# Shaping a minibinder against a nucleoside 2-deoxyribosyltransferase

The binder covers a largely helical surface of a nucleoside 2-deoxyribosyltransferase from a marine sediment metagenome, where greasy side chains lie among charged ones. It is a 94-residue minibinder that meets this surface mainly with its first and third helices.

Target sequence: MSQIKKHRAYFSHIIRGKLGVNATSESMKFNNEKACSVAVLMRCVLPEISIYVPGENDLLISILYQDGRLKEEDILWGDCQIVKACDILIAFSPDGFISTGMRIEIDFANKHNIPVFIVKSAEGLMDIRATILKYLLRIK

Starting binder: MSLSLIFFVLLNKIFSKSQKNKSSEEIYLQVKNQMEKVISFAKKKGISKSKIKLVLENFLESVLFQIEQNKDDPEEYKAAKVKKEVVEKFLKSL

This is the structural model for those sequences.
């Protein structure tokens, strides 16, 4: 069960979270590290697909953002272009909170007919993986 | 992380191993022997027969997915078909 994976999921997670515009480099780093840790488990649950995790590829973006060379809307626009290239969106919401950034990504996915699956944990993803795999087989 | 998730992760590790350049008989024996070990481990850790069955049924979806995804790759298609046979054997014997 190796080889090139044909399908990709966008892993939507908080970055600024509840702090919003008051988020610091430290709070965003914490949120990204949490997302990366959970993504390891998510990949174990869905080894059949590639999972894109914004928080894994954020160093350059966060440098440019903290230096004022990128605005939040530029980052969100770029993330939505990645969502558009994915087959599904998995939204990680362990406590029920959906951030403004996550809401934008979810709404964009819905607009582009990209299915959205909201999960609280890797166990929650495991409960719905059969539904996900059956969907992916239909769209090839 | 739950015991059922741990068991599922162990199954994925067995099935992720490359099976290229192996006969169907070699694939069958390798996968069967490895699955026996993981299922025995799950029973030793107290995972019930009903939960083992549910996890294997969920895992069968992975194998069915691989059969469909690999229809144009004869080596991977062969391997996936053999893996399906092994999983079904264990489901039937539970």
């Amino acid at each position: 069960m190796s080889q090139i994976k044909k399908h990709r999921a966008y892993f939507s997670h908080i970055i600024r979270g509840k702090l919003g515009v008051n988020a610091t480099s430290e709070s965003m780093k914490f949120n990204n590290e949490k997302a990366c840790s959970v993504a390891v488990l998510m990949r174990c649950v869905l080894p059949e697909i590639s999972i894109y995790v914004p928080g894994e590829n954020d160093l350059l973006i966060s440098i440019l953002y903290q230096d004022g060379r990128l605005k939040e809307e530029d980052i969100l626009w770029g993330d939505c272009q990645i969502v558009k290239a994915c087959d599904i969106l998995i939204a990680f919401s362990p406590d029920g909170f959906i951030s403004t950034g996550m809401r934008i990504e979810i709404d964009f996915a819905n607009k582009h007919n990209i299915p959205v699956f909201i999960v609280k944990s890797a166990e929650g993803l495991m409960d719905i993986r059969a539904t996900i795999l059956k969907y992916l087989l239909r769209i090839k | 992380m739950s015991l059922s998730l741990i068991f599922f992760v162990l199954l994925n590790k067995i099935f992720s191993k490359s099976q290229k350049n192996k006969s169907s008989e070699e694939i069958y024996l390798q996968v069967k022997n490895q699955m026996e070990k993981v299922i025995s481990f799950a029973k030793k850790k107290g995972i019930s027969k009903s939960k083992i069955k549910l996890v294997l049924e969920n895992f069968l979806e992975s194998v069915l997915f691989q059969i469909e995804q690999n229809k144009d790759d004869p080596e991977e298609y062969k391997a996936a078909k053999v893996k399906k046979e092994v999983v079904e054997k264990f489901l039937k014997s539970l």

Nothing here is measured in a lab: structures and outcomes alike are computed. Each round mutates the best design so far, called the parent, and is judged against it.

## Round 1: Met1Gln, Phe8Trp, Asn12Val

Problem: Does predicted binding rise after Met1Gln, Phe8Trp and Asn12Val?

Solution: No, it stays about flat, and the parent stands. Gln1 still touches target Leu41. Trp8 keeps target Met126 and Arg129, trading Val45 for a hydrogen bond to the Cys44 backbone. Val12 gives up its own bond to that backbone and rests on target Pro47. Gains and losses may cancel.

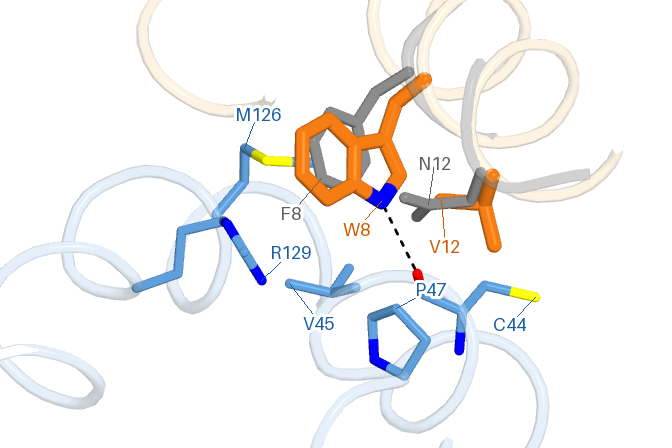
Phe8Trp and Asn12Val, with old side chains gray, new ones orange, and target Cys44, Val45, Pro47, Met126 and Arg129 blue. Each close-up shows one of several predicted models, with close polar atoms joined by dashes; some don't hold up in repeat predictions, and the text doesn't count them.

## Round 2: Met1Asn, Ser16Tyr, Phe65Tyr

Problem: Do Met1Asn, Ser16Tyr and Phe65Tyr weaken or strengthen the modelled grip?

Solution: Neither, so the parent stays. Tyr65 keeps the phenylalanine's contacts and adds a hydrogen bond to target His7, while Tyr16 reaches target Pro47 and Glu48. However, Asn1 leaves target Leu41 and binder Ser2 loses its bond to target Glu123, perhaps offsetting the additions.

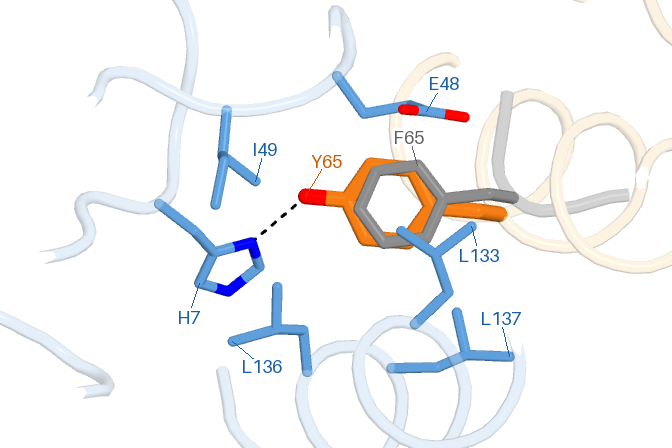
Phe65Tyr beside target His7, Glu48, Leu133 and Leu137.

## Round 3: Ser16Asn, Lys20Glu, Ser62Ala

Problem: Do Ser16Asn, Lys20Glu and Ser62Ala hurt predicted binding?

Solution: Yes, and the variant, which cannot be placed reliably, is dropped. Binder positions 16 and 20 hardly meet the target, but Ser62 hydrogen-bonds to target Glu48 and Arg129. Alanine lacks the hydroxyl, making it the likeliest cause.

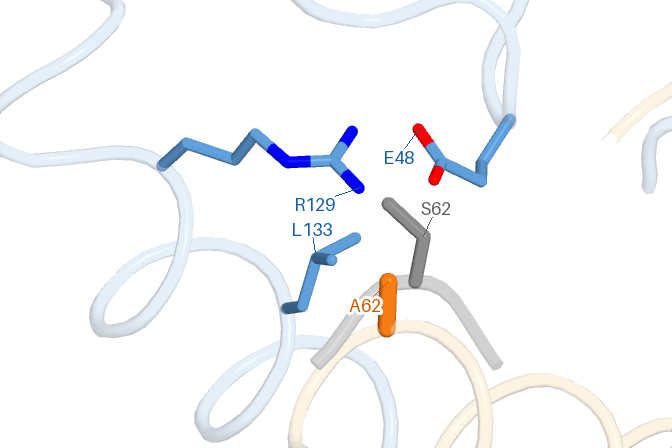
Ser62Ala with target Glu48, Arg129 and Leu133.

## Round 4: Val63Leu, Glu76Val, Lys83Phe

Problem: Is binding predicted to rise after Val63Leu, Glu76Val and Lys83Phe?

Solution: No, it falls sharply, leaving no dependable pose, and the parent remains. Of these third- and fourth-helix residues, only Glu76 even grazes the target, at Gln3. The contacts do not explain the loss.

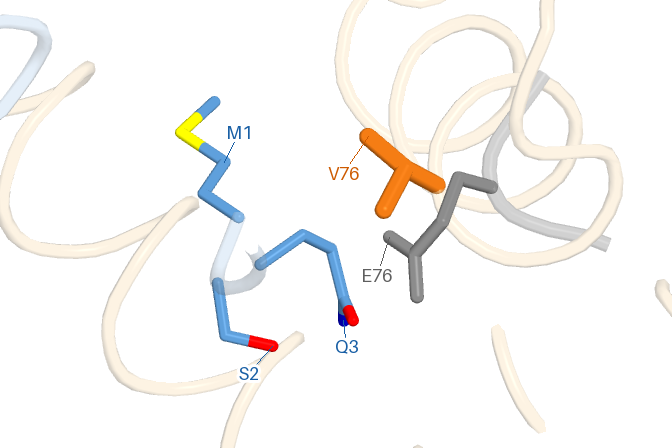
Glu76Val, laid onto the parent's pose, near target Met1, Ser2 and Gln3.

## Round 5: Val9Asn, Glu68Met, Gln69Arg

Problem: Is the computed grip weaker or stronger with Val9Asn, Glu68Met and Gln69Arg?

Solution: Weaker, with an uncertain placement, so none is kept. In the parent, Val9 sits against target Cys44, and Glu68 and Gln69 against target Leu137. Asparagine may be too polar for the first contact, and arginine may be repelled by nearby target lysines.

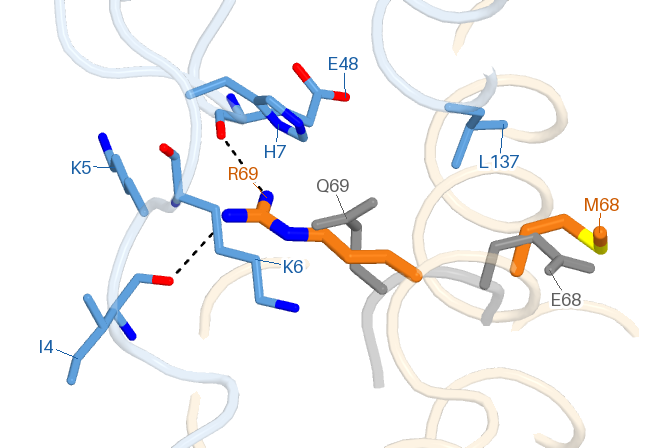
Gln69Arg and Glu68Met near target Lys5, Lys6, His7 and Leu137.

## Round 6: Gln19Met, Glu61Thr, Phe65Tyr

Problem: Is predicted binding hurt by Gln19Met, Glu61Thr and Phe65Tyr?

Solution: No, it improves, and this becomes the parent. Tyr65 bonds to target His7 while its ring lies against Glu48, Leu133, Leu136 and Leu137. Thr61 keeps target Ala130 and adds Lys134, and Met19 makes no lasting contact. Tyrosine suits a greasy patch with a polar rim, but it also appears in the neutral round 2, so it cannot take sole credit.

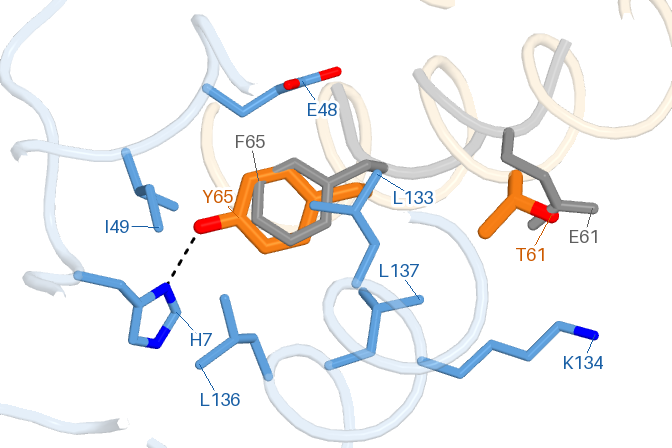
Phe65Tyr and Glu61Thr with target His7, Glu48, Leu133, Lys134 and Leu137.

## Round 7: Thr61Ala, Tyr65Val, Gln69His

Problem: Does modelled binding rise after Thr61Ala, Tyr65Val and Gln69His?

Solution: No, it drops steeply, without a trustworthy pose, and the parent stays. Valine probably cannot span the target leucines or reach His7 as Tyr65 does. Ala61 also offers target Ala130 and Lys134 less surface, while His69 replaces only a glancing contact.

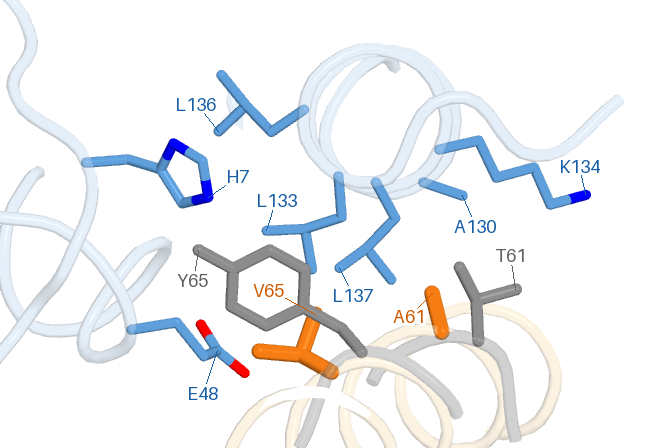
Tyr65Val and Thr61Ala facing target His7, Ala130, Leu133, Lys134 and Leu137.

## Round 8: Lys17Leu, Gln69His

Problem: Do Lys17Leu and Gln69His loosen or tighten the predicted grip?

Solution: They loosen it and are discarded. Gln69 only brushes target Lys6 and His7, whereas His69 presses on both and on Leu137. Loop position 17 stays clear of the target. Meanwhile binder Val9 leaves target Cys44 and binder Asn12 loses its bond to the Val45 backbone, so added contact at one end may unsettle the other.

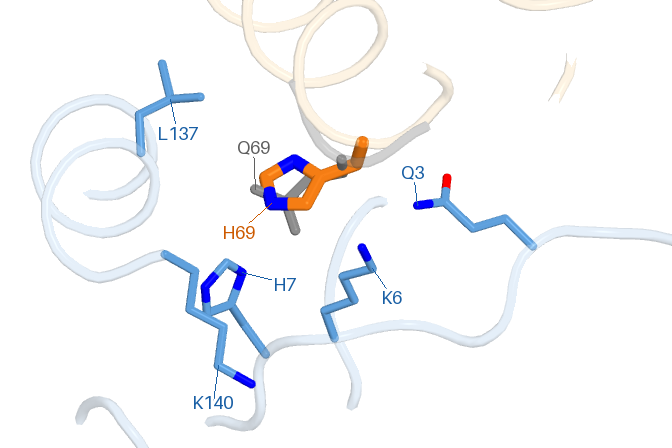
Gln69His among target Lys6, His7 and Leu137.

## Round 9: Ser2Gly, Ser62Asp, Tyr65Asp

Problem: Do Ser2Gly, Ser62Asp and Tyr65Asp harm computed binding?

Solution: Yes, severely; no convincing complex emerges, and the parent holds. Both aspartates replace residues that touch target Glu48, so charge repulsion is plausible. Asp65 also removes the ring covering the target leucines. Ser2 only skims target Glu123.

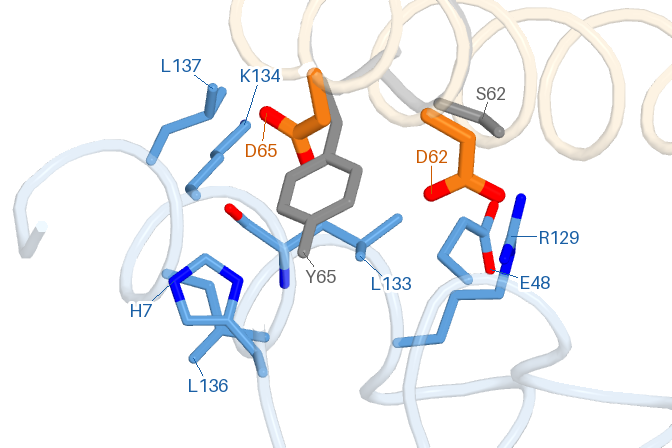
Tyr65Asp and Ser62Asp, laid onto the parent's pose, with target His7, Glu48, Arg129 and Leu133.

## Round 10: Phe8Asp, Asn58Met, Tyr65Leu

Problem: Is binding expected to rise after Phe8Asp, Asn58Met and Tyr65Leu?

Solution: No, it falls a long way, the pose is unreliable, and nothing carries forward. Asp8 puts a charge where a ring meets target Val45 and Met126. Met58 cannot reproduce asparagine's side-chain bonding to target Arg129, and Leu65 has no hydroxyl for target His7. Any of them could contribute.

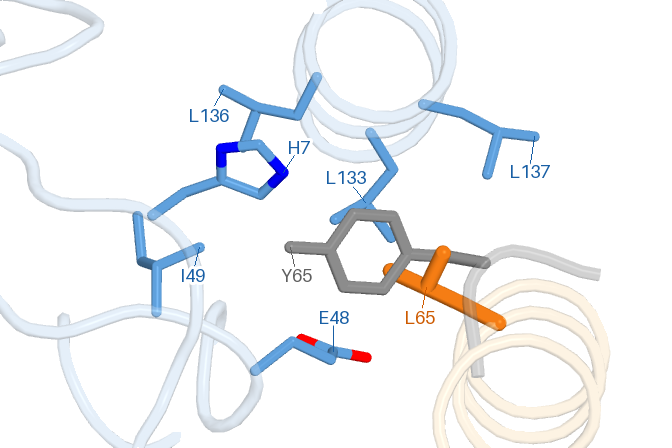
Tyr65Leu with target His7, Glu48, Leu133 and Leu137.

## Round 11: Phe8Lys, Ser62Lys, Glu76Lys

Problem: Do Phe8Lys, Ser62Lys and Glu76Lys weaken or strengthen the expected hold?

Solution: They weaken it greatly, with no clear docking, so the parent continues. Phe8 and Ser62 both touch target Arg129, which would probably repel lysines, and the Phe8 ring is lost too. Glu76 has no regular target partner in this parent.

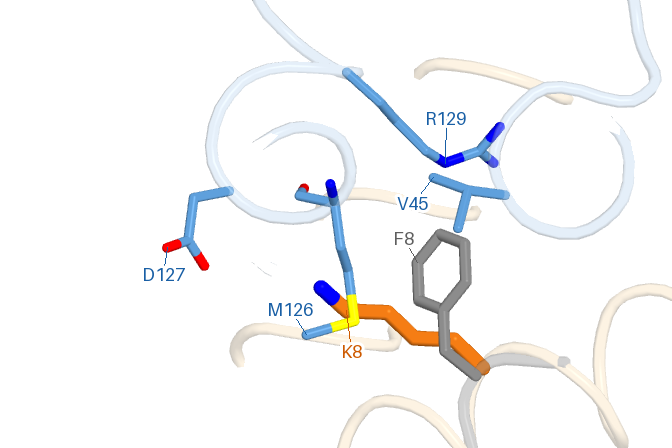
Phe8Lys, laid onto the parent's pose, beside target Val45, Met126 and Arg129.

## Round 12: Phe8Tyr, Glu68Val, Glu76Leu

Problem: Does predicted binding suffer from Phe8Tyr, Glu68Val and Glu76Leu?

Solution: Yes, and the variant is set aside. Tyr8 gains a hydrogen bond to target Arg129 but leaves Val45, while binder Asn58 loses its side-chain hold on that arginine, keeping a backbone-level bond. The hydroxyl may compete with Asn58. Val68 still meets target Leu137, and Leu76 merely grazes target Gln3.

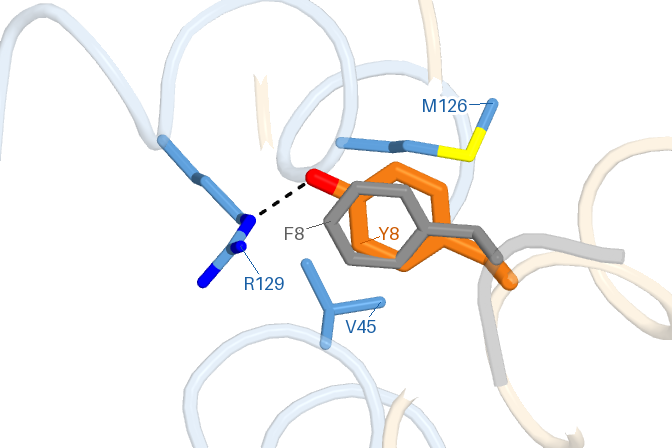
Phe8Tyr with target Val45, Met126 and Arg129.

## Round 13: Val9Ile, Asn12Met, Gln69Val

Problem: Does computed binding rise after Val9Ile, Asn12Met and Gln69Val?

Solution: Yes, it rises, and all three enter the parent. Ile9 keeps target Cys44 with a larger side chain. Met12 stays on target Pro47 but gives up hydrogen bonds to the Cys44 and Val45 backbone. Val69 settles against target Lys6, which glutamine only brushes. Nonpolar packing seems to make up for the lost bonds.

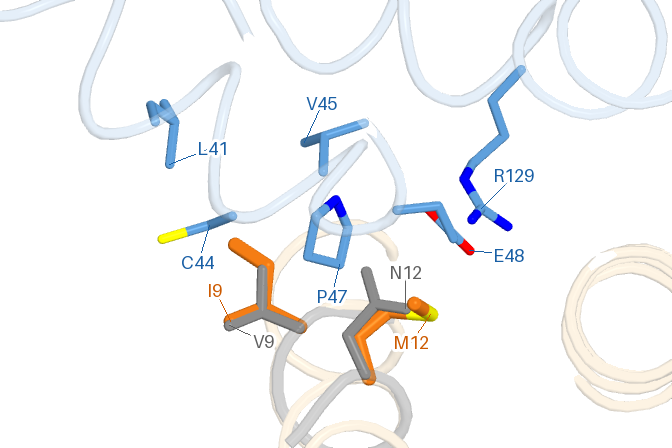
Asn12Met and Val9Ile along target Cys44, Val45 and Pro47.

## Round 14: Ser2Glu, Val69Phe, Glu76Gln

Problem: Is the modelled grip weakened or strengthened by Ser2Glu, Val69Phe and Glu76Gln?

Solution: It is much weakened, so the parent stays. Glu2 brings a negative charge close to target Glu123, where serine makes a hydrogen bond. Gln76 loses glutamate's bond to the backbone of target Met1. Phe69 extends beyond target Lys6 to His7, Leu137 and Lys140, but this wider contact does not rescue the design.

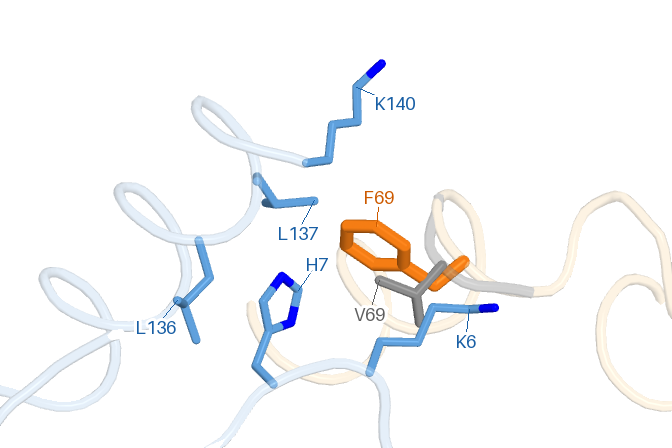
Val69Phe among target Lys6, His7, Leu137 and Lys140.

## Round 15: Phe8Leu, Tyr65Val

Problem: Are Phe8Leu and Tyr65Val predicted to hurt binding?

Solution: Yes, badly; the binder finds no settled position, and neither is kept. Smaller nonpolar side chains replace the rings that cover target Met126 and Arg129 (Phe8) and Leu133 and Leu137 (Tyr65). Greasiness alone appears insufficient for at least one site.

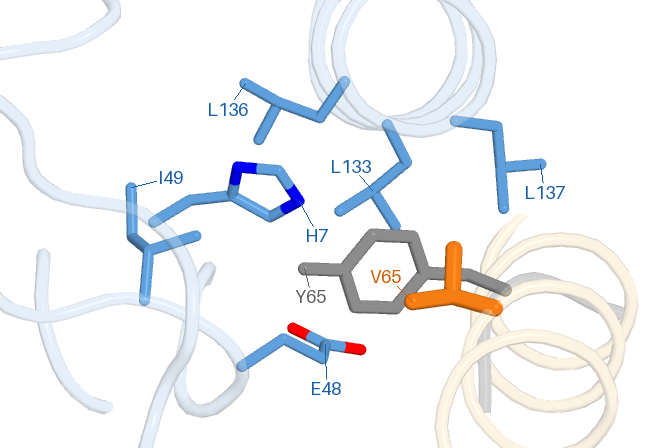
Tyr65Val opposite target His7, Glu48, Leu133 and Leu137.

## Round 16: Leu64Glu, Glu68Ser

Problem: Does predicted binding go up after Leu64Glu and Glu68Ser?

Solution: Yes, and the pair joins the parent. On the third helix, Glu68 lies against target Leu137 and Leu64 has no lasting contact. Afterward, Ser68 and Glu64 each only graze that leucine. Moving a charge off it might help, but the contacts offer no clear explanation.

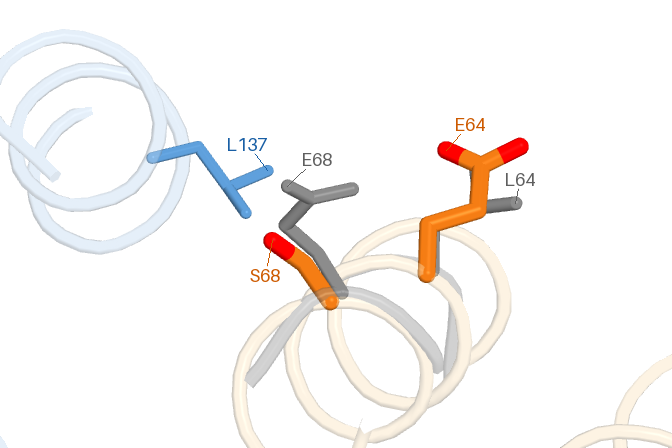
Glu68Ser and Leu64Glu near target Leu137.

## Round 17: Asn58Asp, Ser62Asn, Tyr65Phe

Problem: Do Asn58Asp, Ser62Asn and Tyr65Phe weaken or strengthen the computed hold?

Solution: They weaken it markedly, leaving the pose in doubt, and the parent stands. Each alters a hydrogen-bonding residue: Asn58 bonds to target Arg129, Ser62 to Glu48 and Tyr65 to His7. The starting binder docks with Phe65, so suspicion falls more on the other two, even though aspartate can pair with arginine.

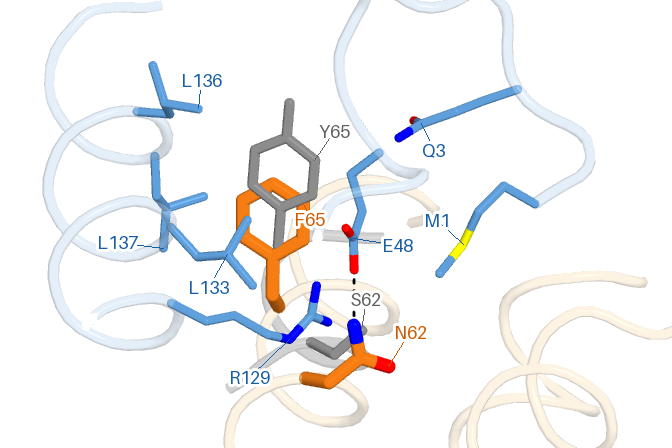
Tyr65Phe and Ser62Asn with target Glu48, Arg129, Leu133 and Leu137.

## Round 18: Leu10Gln, Leu11Ile, Leu54Phe

Problem: Do Leu10Gln, Leu11Ile and Leu54Phe hurt modelled binding?

Solution: No, they help, giving a new parent. Phe54, on the third helix, reaches target Met126, which leucine does not steadily touch, and aromatic rings pack well against methionine. Positions 10 and 11 remain off the interface, yet binder Leu5, Met12 and Phe15 pick up target Ala122, Arg129 and Pro47, respectively. The first helix may be seated better.

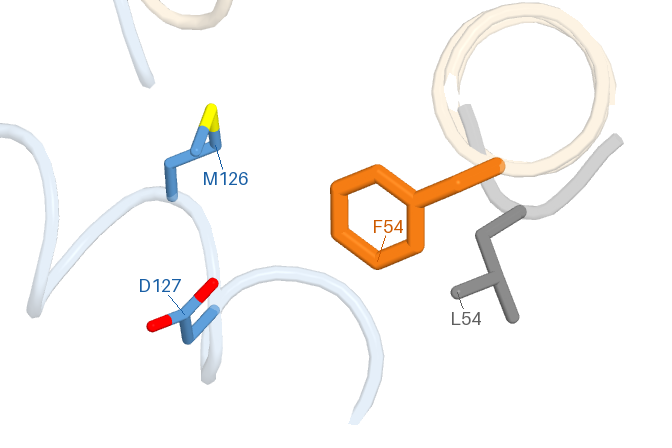
Leu54Phe beside target Met126 and Asp127.

## Round 19: Phe15Tyr, Lys17Arg, Phe54Gln

Problem: Does expected binding rise after Phe15Tyr, Lys17Arg and Phe54Gln?

Solution: No, it falls, and the parent is kept. Gln54 loses target Met126. Tyr15 retains target Pro47 and Glu48 but leaves target Met1, as does Arg17, where lysine makes a faint contact. The result fits a useful role for Phe54 without isolating it.

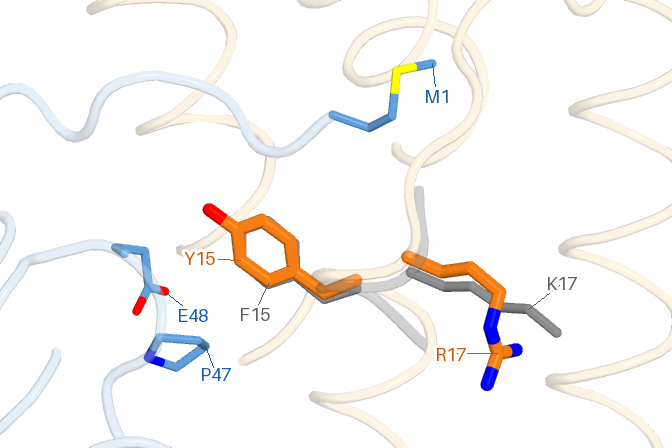
Phe15Tyr and Lys17Arg near target Met1, Pro47 and Glu48.

## What this target wants

The best design comes from round 18 and also carries the mutations of rounds 6, 13 and 16. Its interface is confidently modelled, and its predicted binding is far better than the starting binder's.

Final binder: MSLSLIFFIQIMKIFSKSMKNKSSEEIYLQVKNQMEKVISFAKKKGISKSKIKFVLENFLTSVEYQISVNKDDPEEYKAAKVKKEVVEKFLKSL

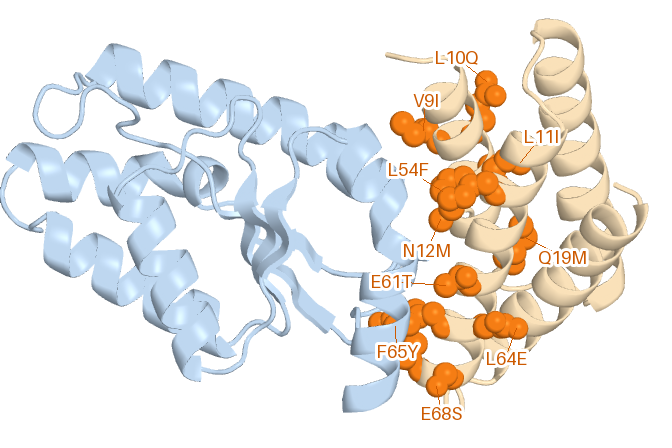
The final complex, with the target pale blue, the binder pale orange, and side chains that differ from the start as orange spheres.

Because mutations always come in groups, single-position preferences are inferences. The predictions favor two aromatic anchors on the binder: Phe8 against target Val45, Met126 and Arg129, and Tyr65 across target Glu48, Leu133 and Leu137, with its hydroxyl bonded to His7. Tryptophan at 8 and phenylalanine at 65 appear tolerable. Between the anchors, they favor compact, neutral hydrogen-bonding residues: Asn58 for target Arg129, and Ser62 for both Glu48 and Arg129.

Around this center, the favored side chains are mostly nonpolar: Ile9 on target Cys44, Met12 and Phe15 on Pro47, and Phe54 on Met126. Modest ones suit the rest of the third helix, with Thr61 on target Ala130 and Val69 on Lys6.

The predictions argue against charged or non-aromatic residues at binder positions 8 and 65, replacing Asn58 or Ser62, bulky residues at 69, and acidic side chains next to target Glu48 or Glu123.